# An antibody Fv against a bacterial nucleotidyl transferase domain

An aspartate with another aspartate on one side and a serine on the other marks this binding site. It belongs to a strongly acidic loop in a bacterial protein containing a polymerase nucleotidyl transferase domain. The site also includes a stretch of β-strand, a leucine-rich helix and a patch built around a proline and a phenylalanine.

The target sequence, possibly a single domain of the protein: MKITKDKNLKIFIDQLRKHFGRNLKKIILFGSRARGDYTDDSDYDFILIFDEVTPQIKNKLDGLCLEMLLEHEMVISDFALTEEDLERKRYEPFIMNAKREGVLL

The starting antibody Fv: VH: EVHLVESGGGLVQPGRSLRLSCAASGFSLDDYDIHWVRQAPGKGLEWVSDIGGSVGKKGYADSVKGRFTVSRDNAKNSLYLQMNSLRGEDTAIYYCAKSKEEFSRYGGYRMKVWGQGTTVTVSS VL: DIQMTQSPILLSASVGDRVTITCRASQSISFYLNWYQQRTNGSPRLLIYAARVRRSGVPSRFSGSGSGTDFTLTINSLQPDDEADYYCQQALGIHGTTFGAGTRLEIK

Predicted complex (target, then binder):
């Protein structure tokens, strides 16, 4: 299924932008949902790039992910990072895979 | 078809060592988080150790830290648990288990595929 | 470590009954809780992940609920093959993962 036809993905992206505004710089989908080889049991794997990652931002993000689970049965696995974190972690396998297969949204 | 087969269990005296193996087939071992989970006779499940990703990041339960070492051999697509200074409380069935696909923050402990287990008995 | 407290330890019920198994975490784990089934002489089998999502192939009579610290597994219309031990597991991943002590479900 094309990413642009995924209703729940669109809802989540809209909610992310609504709640975090300019602080959220990049939304990167990776893993099986980005590759297209997912199953019904597959998570949506995200790297979310913020200006800063505070406990308040993490709490709000966890609340949003819970809402997506409860209302849409969408299981989200996210990594909330800054640009500095992304550069520091550039050789970690999940970052390298996200760079290779990730979809910027 | 994804399979995990544990081996290397047996009867061993306290203070001795034993090495368990977990042979994987149907997938590449370095793409997933693989776990050791044990179950003492008549008891529940206890997580022991994991190794994950191509970097081979390792984790251990406090009860085995310093005594057990997990490792893998990508050429044989096999995982190993080196158990040193064995104690009576290490007596258990030892399972290896494959989690969800690599790089999932929360799915790394979602153990979808389990082996049949290998029994370790630590007794005089 | 996050402790997982399961109750009851032993549950006896009849075919067709509805049963509920509870699991309490010592601190919030949001929705990162899994449920496993283990039949006699069998390996554990994942039933529910993310507190409430059934794994593909798991019968709809199994359902999970909860978030934070309090979670339940409900089995509706018990079948003979549901006789097993059931374990919850925190998957938040702080200092590894932890299982509950288990609930033995016996079918009369």
């Amino acid at each position: 299924m094309k990413i642009t036809k995924d209703k729940n993905l669109k809802i989540f992206i809209d909610q992310l932008r609504k709640h975090f505004g300019r602080n959220l710089k990049k939304i990167i989908l990776f893993g099986s949902r980005a590759r297209g080889d997912y199953t019904d049991d597959s998570d949506y794997d995200f790297i979310l790039i913020f200006d800063e990652v505070t406990p308040q931002i993490k709490n709000k993000l966890d609340g949003l992910c819970l809402e997506m689970l409860l209302e849409h049965e969408m299981v989200i696995s996210d990594f909330a990072l800054t640009e500095e974190d992304l550069e520091r972690k550039r050789y970690e396998p999940f970052i390298m895979n996200a760079k290779r297969e990730g979809v910027l949204l | 078809e994804v399979h995990l087969v544990e081996s290397g269990g047996g009867l061993v005296q306290p203070g001795r060592s034993l090495r368990l193996s977990c042979a994987a087939s149907g997938f590449s071992l370095d793409d997933y988080d693989i776990h050791w989970v044990r179950q003492a006779p008549g008891k529940g499940l206890e997580w022991v150790s994991d190794i994950g990703g191509s970097v081979g990041k390792k984790g251990y339960a406090d009860s085995v830290k310093g005594r057990f070492t997990v490792s893998r051999d990508n050429a044989k697509n096999s995982l190993y648990l080196q158990m040193n200074s064995l104690r009576g409380e290490d007596t258990a069935i030892y399972y290896c288990a494959k989690s969800k696909e690599e790089f999932s923050r929360y799915g790394g402990y979602r153990m979808k595929v389990w082996g049949q287990g290998t029994t370790v008995t630590v007794s005089s | 470590d996050i402790q997982m407290t399961q109750s009851p330890i032993l549950l006896s019920a009849s075919v067709g009954d509805r049963v509920t198994i509870t699991c309490r975490a010592s601190q919030s784990i949001s929705f990162y809780l899994n449920w496993y089934q283990q039949r006699t002489n069998g390996s554990p089998r994942l039933l529910i992940y993310a507190a409430r999502v059934r794994r593909s192939g798991v019968p709809s009579r199994f359902s999970g609920s909860g978030s934070g610290t309090d979670f339940t597994l409900t089995i509706n219309s018990l079948q003979p093959d549901d006789e097993a031990d059931y374990y919850c597991q925190q998957a938040l991943g702080i200092h590894g993962t932890t299982f509950g002590a288990g609930t033995r479900l016996e079918i009369k």

Binder residues carry the prefix H: for the heavy chain or L: for the light chain, and target residues have no prefix. Numbering is sequential along each chain, with no antibody scheme applied. Every structure and effect on binding described here was computed, not measured. Each mutant was made from the running best, initially the starting Fv, and compared with it.

## 1. H:R105N

In CDR-H3, H:R105 formed a salt bridge with D78, lay against F79 and hydrogen-bonded to the backbone of D78, while its own backbone bonded to S77. With H:R105N, predicted affinity fell far below that of the running best.

The mutant could not be placed on the target with confidence. Asparagine can still form hydrogen bonds, but it probably lacked both the charge to pair with D78 and the length to cover F79.

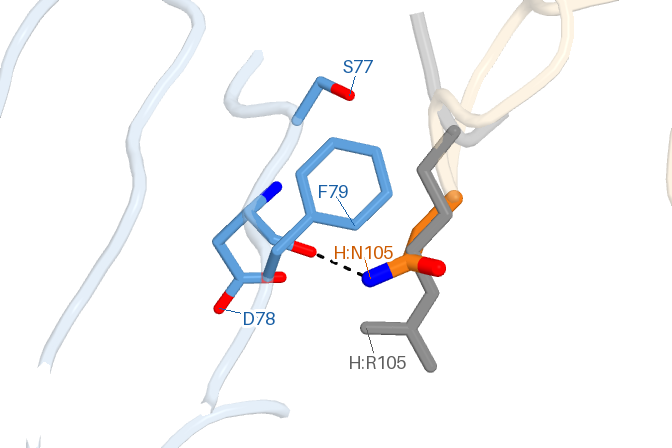
H:R105N beside S77, D78 and F79, with the old side chain in gray, the new one in orange and target residues in blue. The close-ups each come from a single predicted structure, whose polar contacts are dashed; only those that persist from model to model count as bonds in the text.

## 2. H:S54I

H:S54, in CDR-H2, only grazed P93. Its substitution by isoleucine was predicted to disfavor complex formation strongly.

No reliable binding mode emerged, and the loss of so faint a contact does not explain this. A bulky, β-branched side chain may have crowded the interface or distorted this glycine-rich loop.

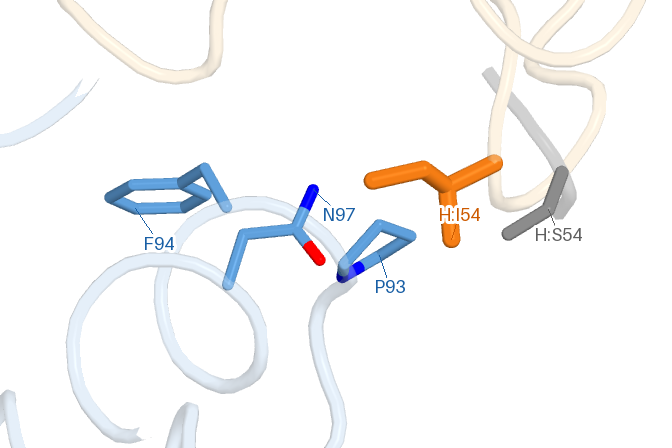
H:S54I near P93, F94 and N97, with the mutant laid onto the earlier design's pose.

## 3. H:S104N

The CDR-H3 residue H:S104 made a hydrogen bond to S77 in the target's strand. Introducing H:S104N was expected to make binding weaker.

The model of the complex became uncertain. Both side chains are polar, but an amide is larger and reaches farther than a hydroxyl, so the position may have been suited to the compact geometry of serine.

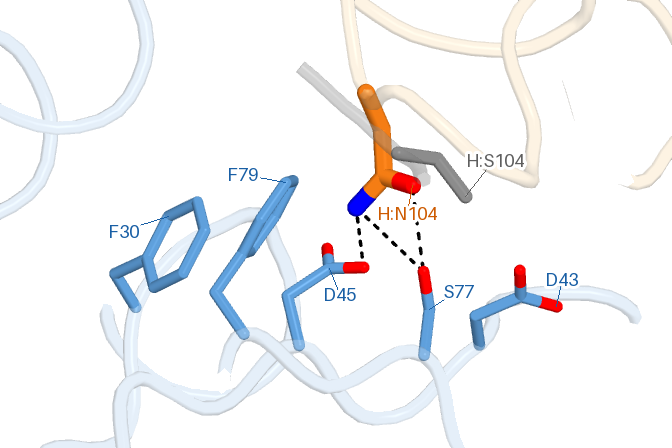
H:S104N among F30, D43, D45, S77 and F79.

## 4. L:S56L

At the end of CDR-L2, L:S56 hydrogen-bonded to D41 of the acidic loop through both its backbone and its side chain. Following L:S56L, the binder was predicted to hold the target much less tightly.

Its position on the target was no longer well defined. Leucine has no hydroxyl, and it would set a hydrocarbon group beside a carboxylate, perhaps also disturbing the backbone bond.

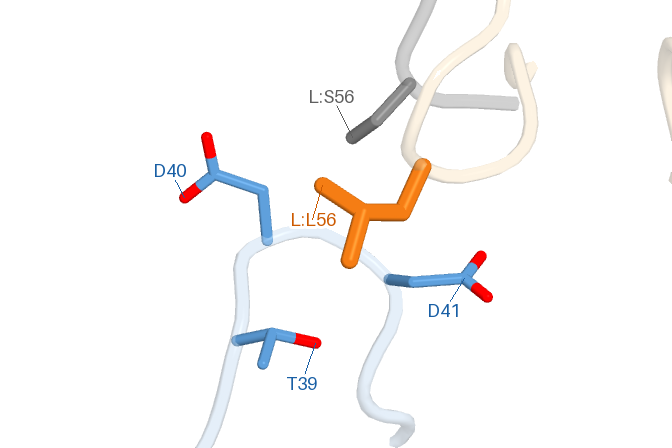
L:S56L next to T39, D40 and D41.

## 5. L:Y49W

The framework residue L:Y49 also engaged D41, resting against it and hydrogen-bonding to both its side chain and its backbone. Against the target, the L:Y49W mutant performed far worse in the calculations than the running best.

No trustworthy arrangement of the complex was found. Tryptophan preserves aromatic character, but its wider ring carries its hydrogen-bond donor in a different place, and it probably could not reproduce the fit of tyrosine.

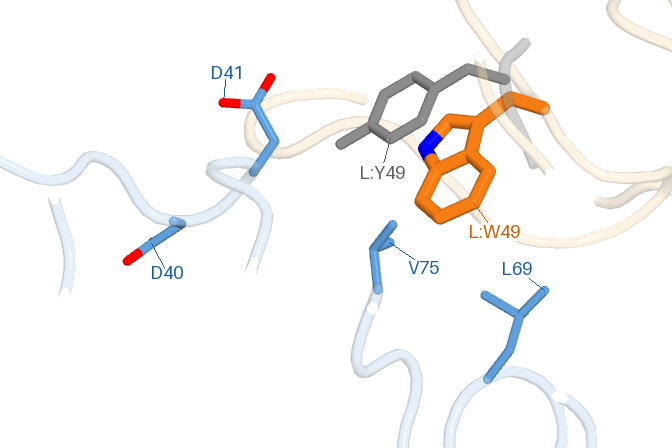
L:Y49W with D40, D41, L69 and V75.

## 6. L:Y49E

The same tyrosine, with its packing and hydrogen bonds to D41, was next changed to glutamate. Predicted affinity for L:Y49E was lower than for the running best.

L:E49 lost those contacts and brought a negative charge close to D43. Elsewhere, H:K100 gained packing and a backbone hydrogen bond with D41, and L:V53 met V75. The contacts of L:A50 with V75, L:R52 with L69 and L:S67 with L66 disappeared. Repulsion probably contributed, but the two substitutions together suggested a more specific need for a ring of tyrosine's size bearing a hydroxyl.

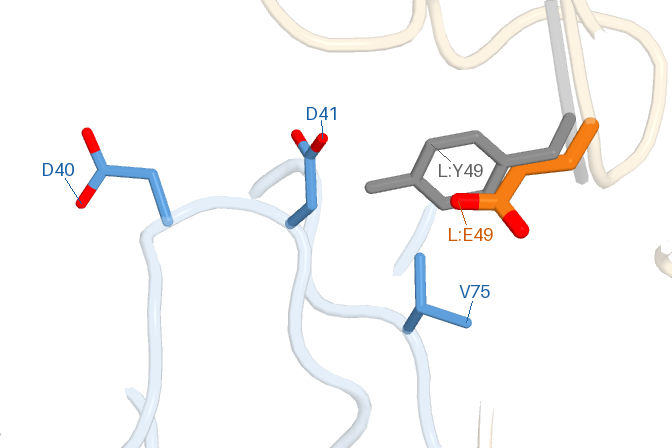
L:Y49E with D40, D41 and V75.

## 7. L:F31L

From CDR-L1, L:F31 lay across C65, L66 and L69 on the target's helix. Modelling indicated that L:F31L would greatly disfavor complex formation.

The mutant had no convincing docked position. Although leucine is also hydrophobic, it probably could not span this patch as the broad, flat phenyl ring did.

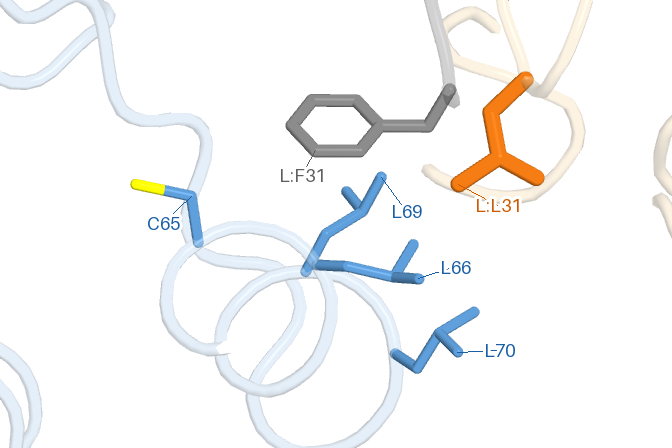
L:F31L facing C65, L66, L69 and L70.

## 8. H:K100H

In CDR-H3, H:K100 leaned on D43 and formed a salt bridge with D45. Adding H:K100H to the binder was expected to make binding tighter, and this mutant became the running best.

The histidine gave up both contacts, instead resting against D41 and hydrogen-bonding to its backbone. L:Y49 lost its own bond to that backbone. A compact, fairly rigid ring may have fitted the loop better than a flexible lysine, enough to outweigh the missing salt bridge.

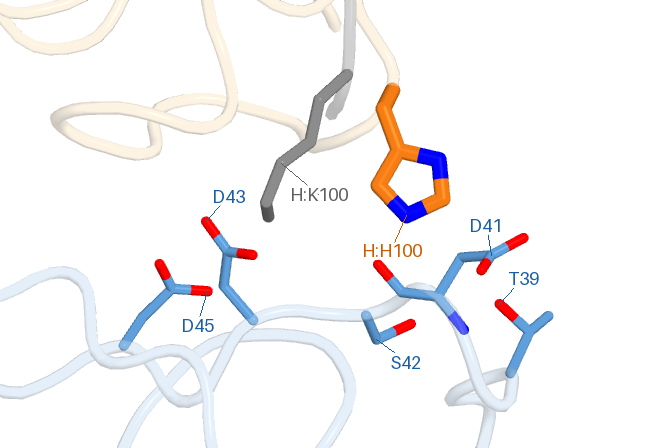
H:K100H beside T39, D41, S42, D43 and D45.

## 9. H:R110I

H:R110, toward the end of CDR-H3, formed a salt bridge with D43. Following H:R110I, the binder was predicted to bind far less tightly than the running best.

The complex could not be modelled reliably. Isoleucine offers nothing to a carboxylate, and the substitution removed a positive charge from an acidic neighborhood where H:K100 had already been replaced.

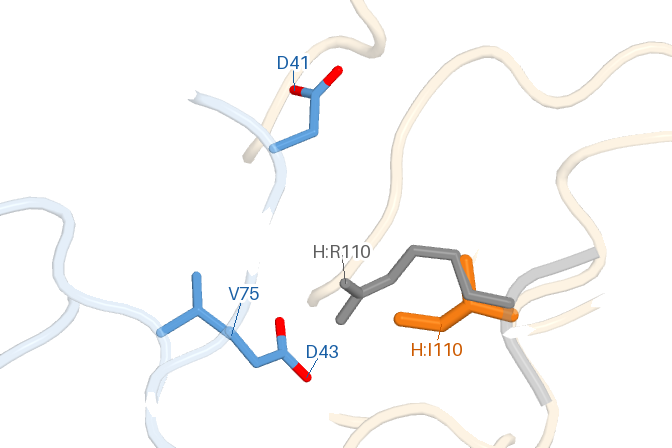
H:R110I near D41, D43 and V75, with the mutant laid onto the earlier design's pose.

## 10. H:G53L

H:G53 of CDR-H2 made only glancing contact with P93. The H:G53L mutant was computed to perform worse against the target than the running best.

The leucine merely brushed N97, so its added bulk brought little new packing. The contacts leave the decline unexplained, although the loop may have needed the conformational freedom of glycine.

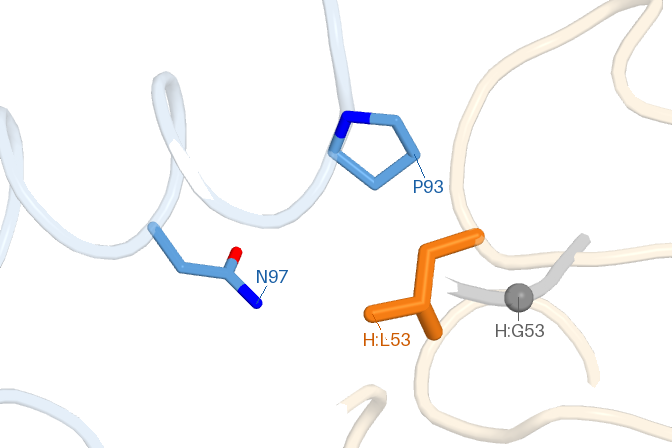
H:G53L near P93 and N97, with the previous binder laid onto the new pose.

## 11. H:H100R

The histidine introduced in mutant 8 lay against D41 and bonded to its backbone. With H:H100R, predicted affinity dropped steeply from the running best.

The mutant's orientation on the target was left in doubt. Arginine would seem a natural partner for an acidic loop, yet histidine ranked above both it and lysine. Shape therefore appeared to matter more than charge here, and the long guanidinium-bearing side chain may have been difficult to accommodate.

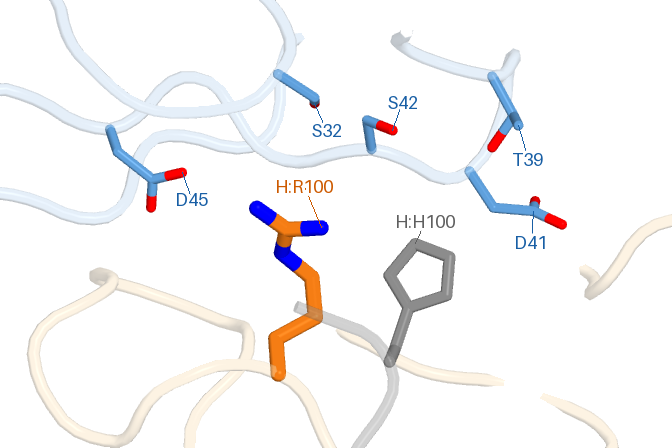
H:H100R among S32, T39, D41, S42 and D45, with the mutant laid onto the earlier design's pose.

## 12. H:Y106H

In the running best, H:Y106 of CDR-H3 rested on S77 and hydrogen-bonded to it through its own backbone. H:Y106H was judged likely to disfavor complex formation.

The histidine retained only marginal contact with S77, and the backbone bond was gone. The larger tyrosine ring may have helped to seat this part of the loop against the strand.

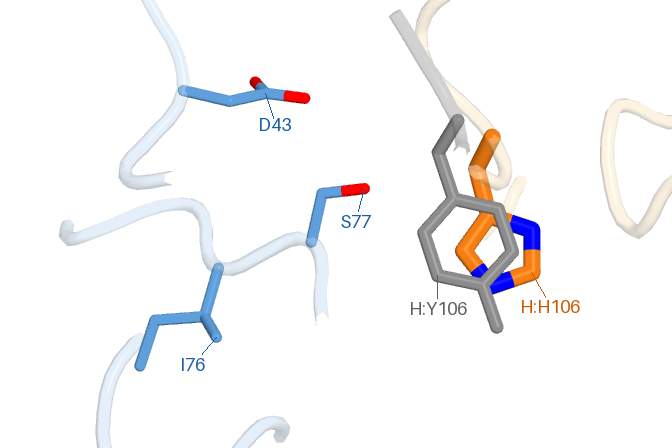
H:Y106H with D43, I76 and S77.

## 13. H:E101I

H:E101 had paired with R35 in the starting design. In the running best, this CDR-H3 residue lay against S42 and D43 and hydrogen-bonded to the D43 backbone, with its charge close to those of D43 and D45. Introducing H:E101I was expected to make binding much weaker.

No dependable pose was obtained. Any relief of repulsion was apparently outweighed, perhaps because isoleucine could not replace the hydrogen bond and its branched shape fitted the polar loop poorly.

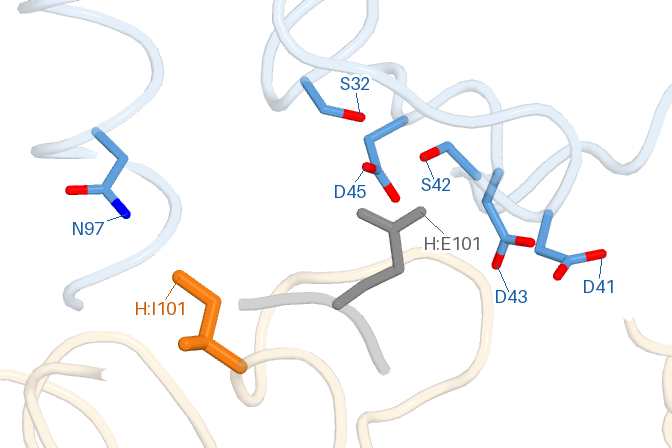
H:E101I among S32, D41, S42, D43, D45 and N97, with the mutant laid onto the earlier design's pose.

## 14. L:Y32R

L:Y32, in CDR-L1, scarcely reached I76. Following L:Y32R, the binder was predicted to hold the target much more tightly, and the substitution joined H:K100H in the running best.

The arginine hydrogen-bonded to the backbone of I76 and formed a salt bridge with D78. Its length and multiple donors probably allowed it to satisfy a strand carbonyl and a carboxylate at once, from a position that had offered little contact.

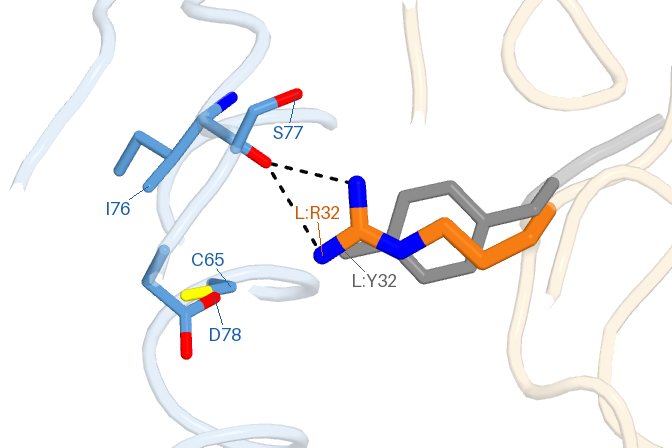
L:Y32R facing C65, I76, S77 and D78.

## 15. L:S30N

Also in CDR-L1, L:S30 lay at the very edge of contact with D62. Against the target, the L:S30N mutant was computed to perform better than the running best, which it replaced.

The asparagine formed a hydrogen bond to the backbone of D62, and H:F103 gained packing against N97 elsewhere in the interface. The longer amide probably bridged a gap that serine could not.

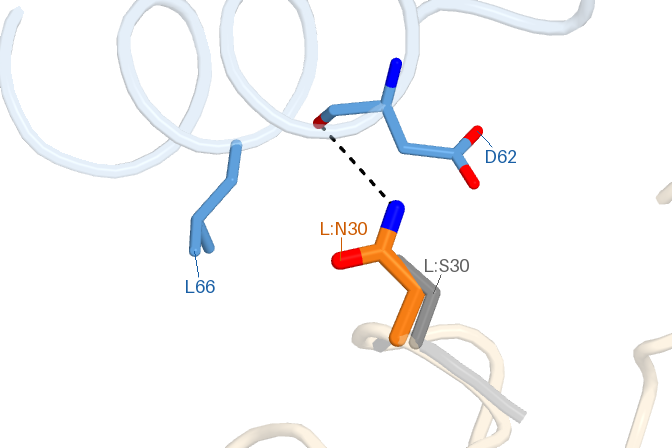
L:S30N beside D62 and L66.

## The best design

The best design overall carried H:K100H/L:Y32R/L:S30N. It was predicted to bind far better than the starting Fv, and its interface was modelled with confidence.

Its sequence: VH: EVHLVESGGGLVQPGRSLRLSCAASGFSLDDYDIHWVRQAPGKGLEWVSDIGGSVGKKGYADSVKGRFTVSRDNAKNSLYLQMNSLRGEDTAIYYCAKSHEEFSRYGGYRMKVWGQGTTVTVSS VL: DIQMTQSPILLSASVGDRVTITCRASQSINFRLNWYQQRTNGSPRLLIYAARVRRSGVPSRFSGSGSGTDFTLTINSLQPDDEADYYCQQALGIHGTTFGAGTRLEIK

Some unchanged residues had different partners in this model. H:S104 bonded to D43 and D45 as well as S77, H:E102 paired with R35, and H:K57 paired with E92. H:R105 kept its contacts with F79 and the D78 backbone, but the salt bridge to D78 now came from L:R32.

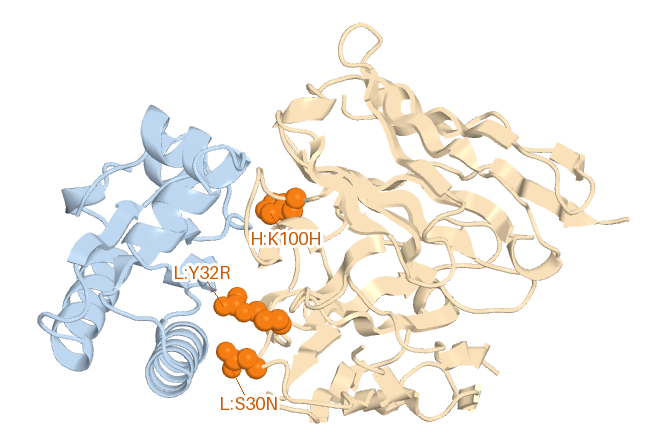
The whole final complex, with the target in pale blue, the binder in pale orange and the side chains that differ from the start as orange spheres.

## What the target wants from a binder

At the acidic loop, the predictions favored well-placed hydrogen bonds over positive charge alone. D41 was best served by histidine at H:100, tyrosine at L:49 and serine at L:56. D43 was met by arginine at H:110 and, despite the like charge, by glutamate at H:101.

Along the strand from I76 to F79, they favored arginines at L:32 and H:105, a small serine at H:104 and tyrosine at H:106. On the helix, they favored phenylalanine at L:31 over the hydrophobic patch and asparagine at L:30 to reach the D62 backbone. H:F103 covered P93, F94 and N97, although no substitution tested its importance.

The predictions argued against aliphatic replacements for the polar residues facing the acidic loop, long basic side chains at H:100, tryptophan or glutamate at L:49, smaller side chains at L:31, H:105 and H:106, and added bulk at H:53, H:54 and H:104. Each predicted gain came with a new hydrogen bond from the substituted residue to the target's backbone, twice from a CDR-L1 position that had made almost no contact before.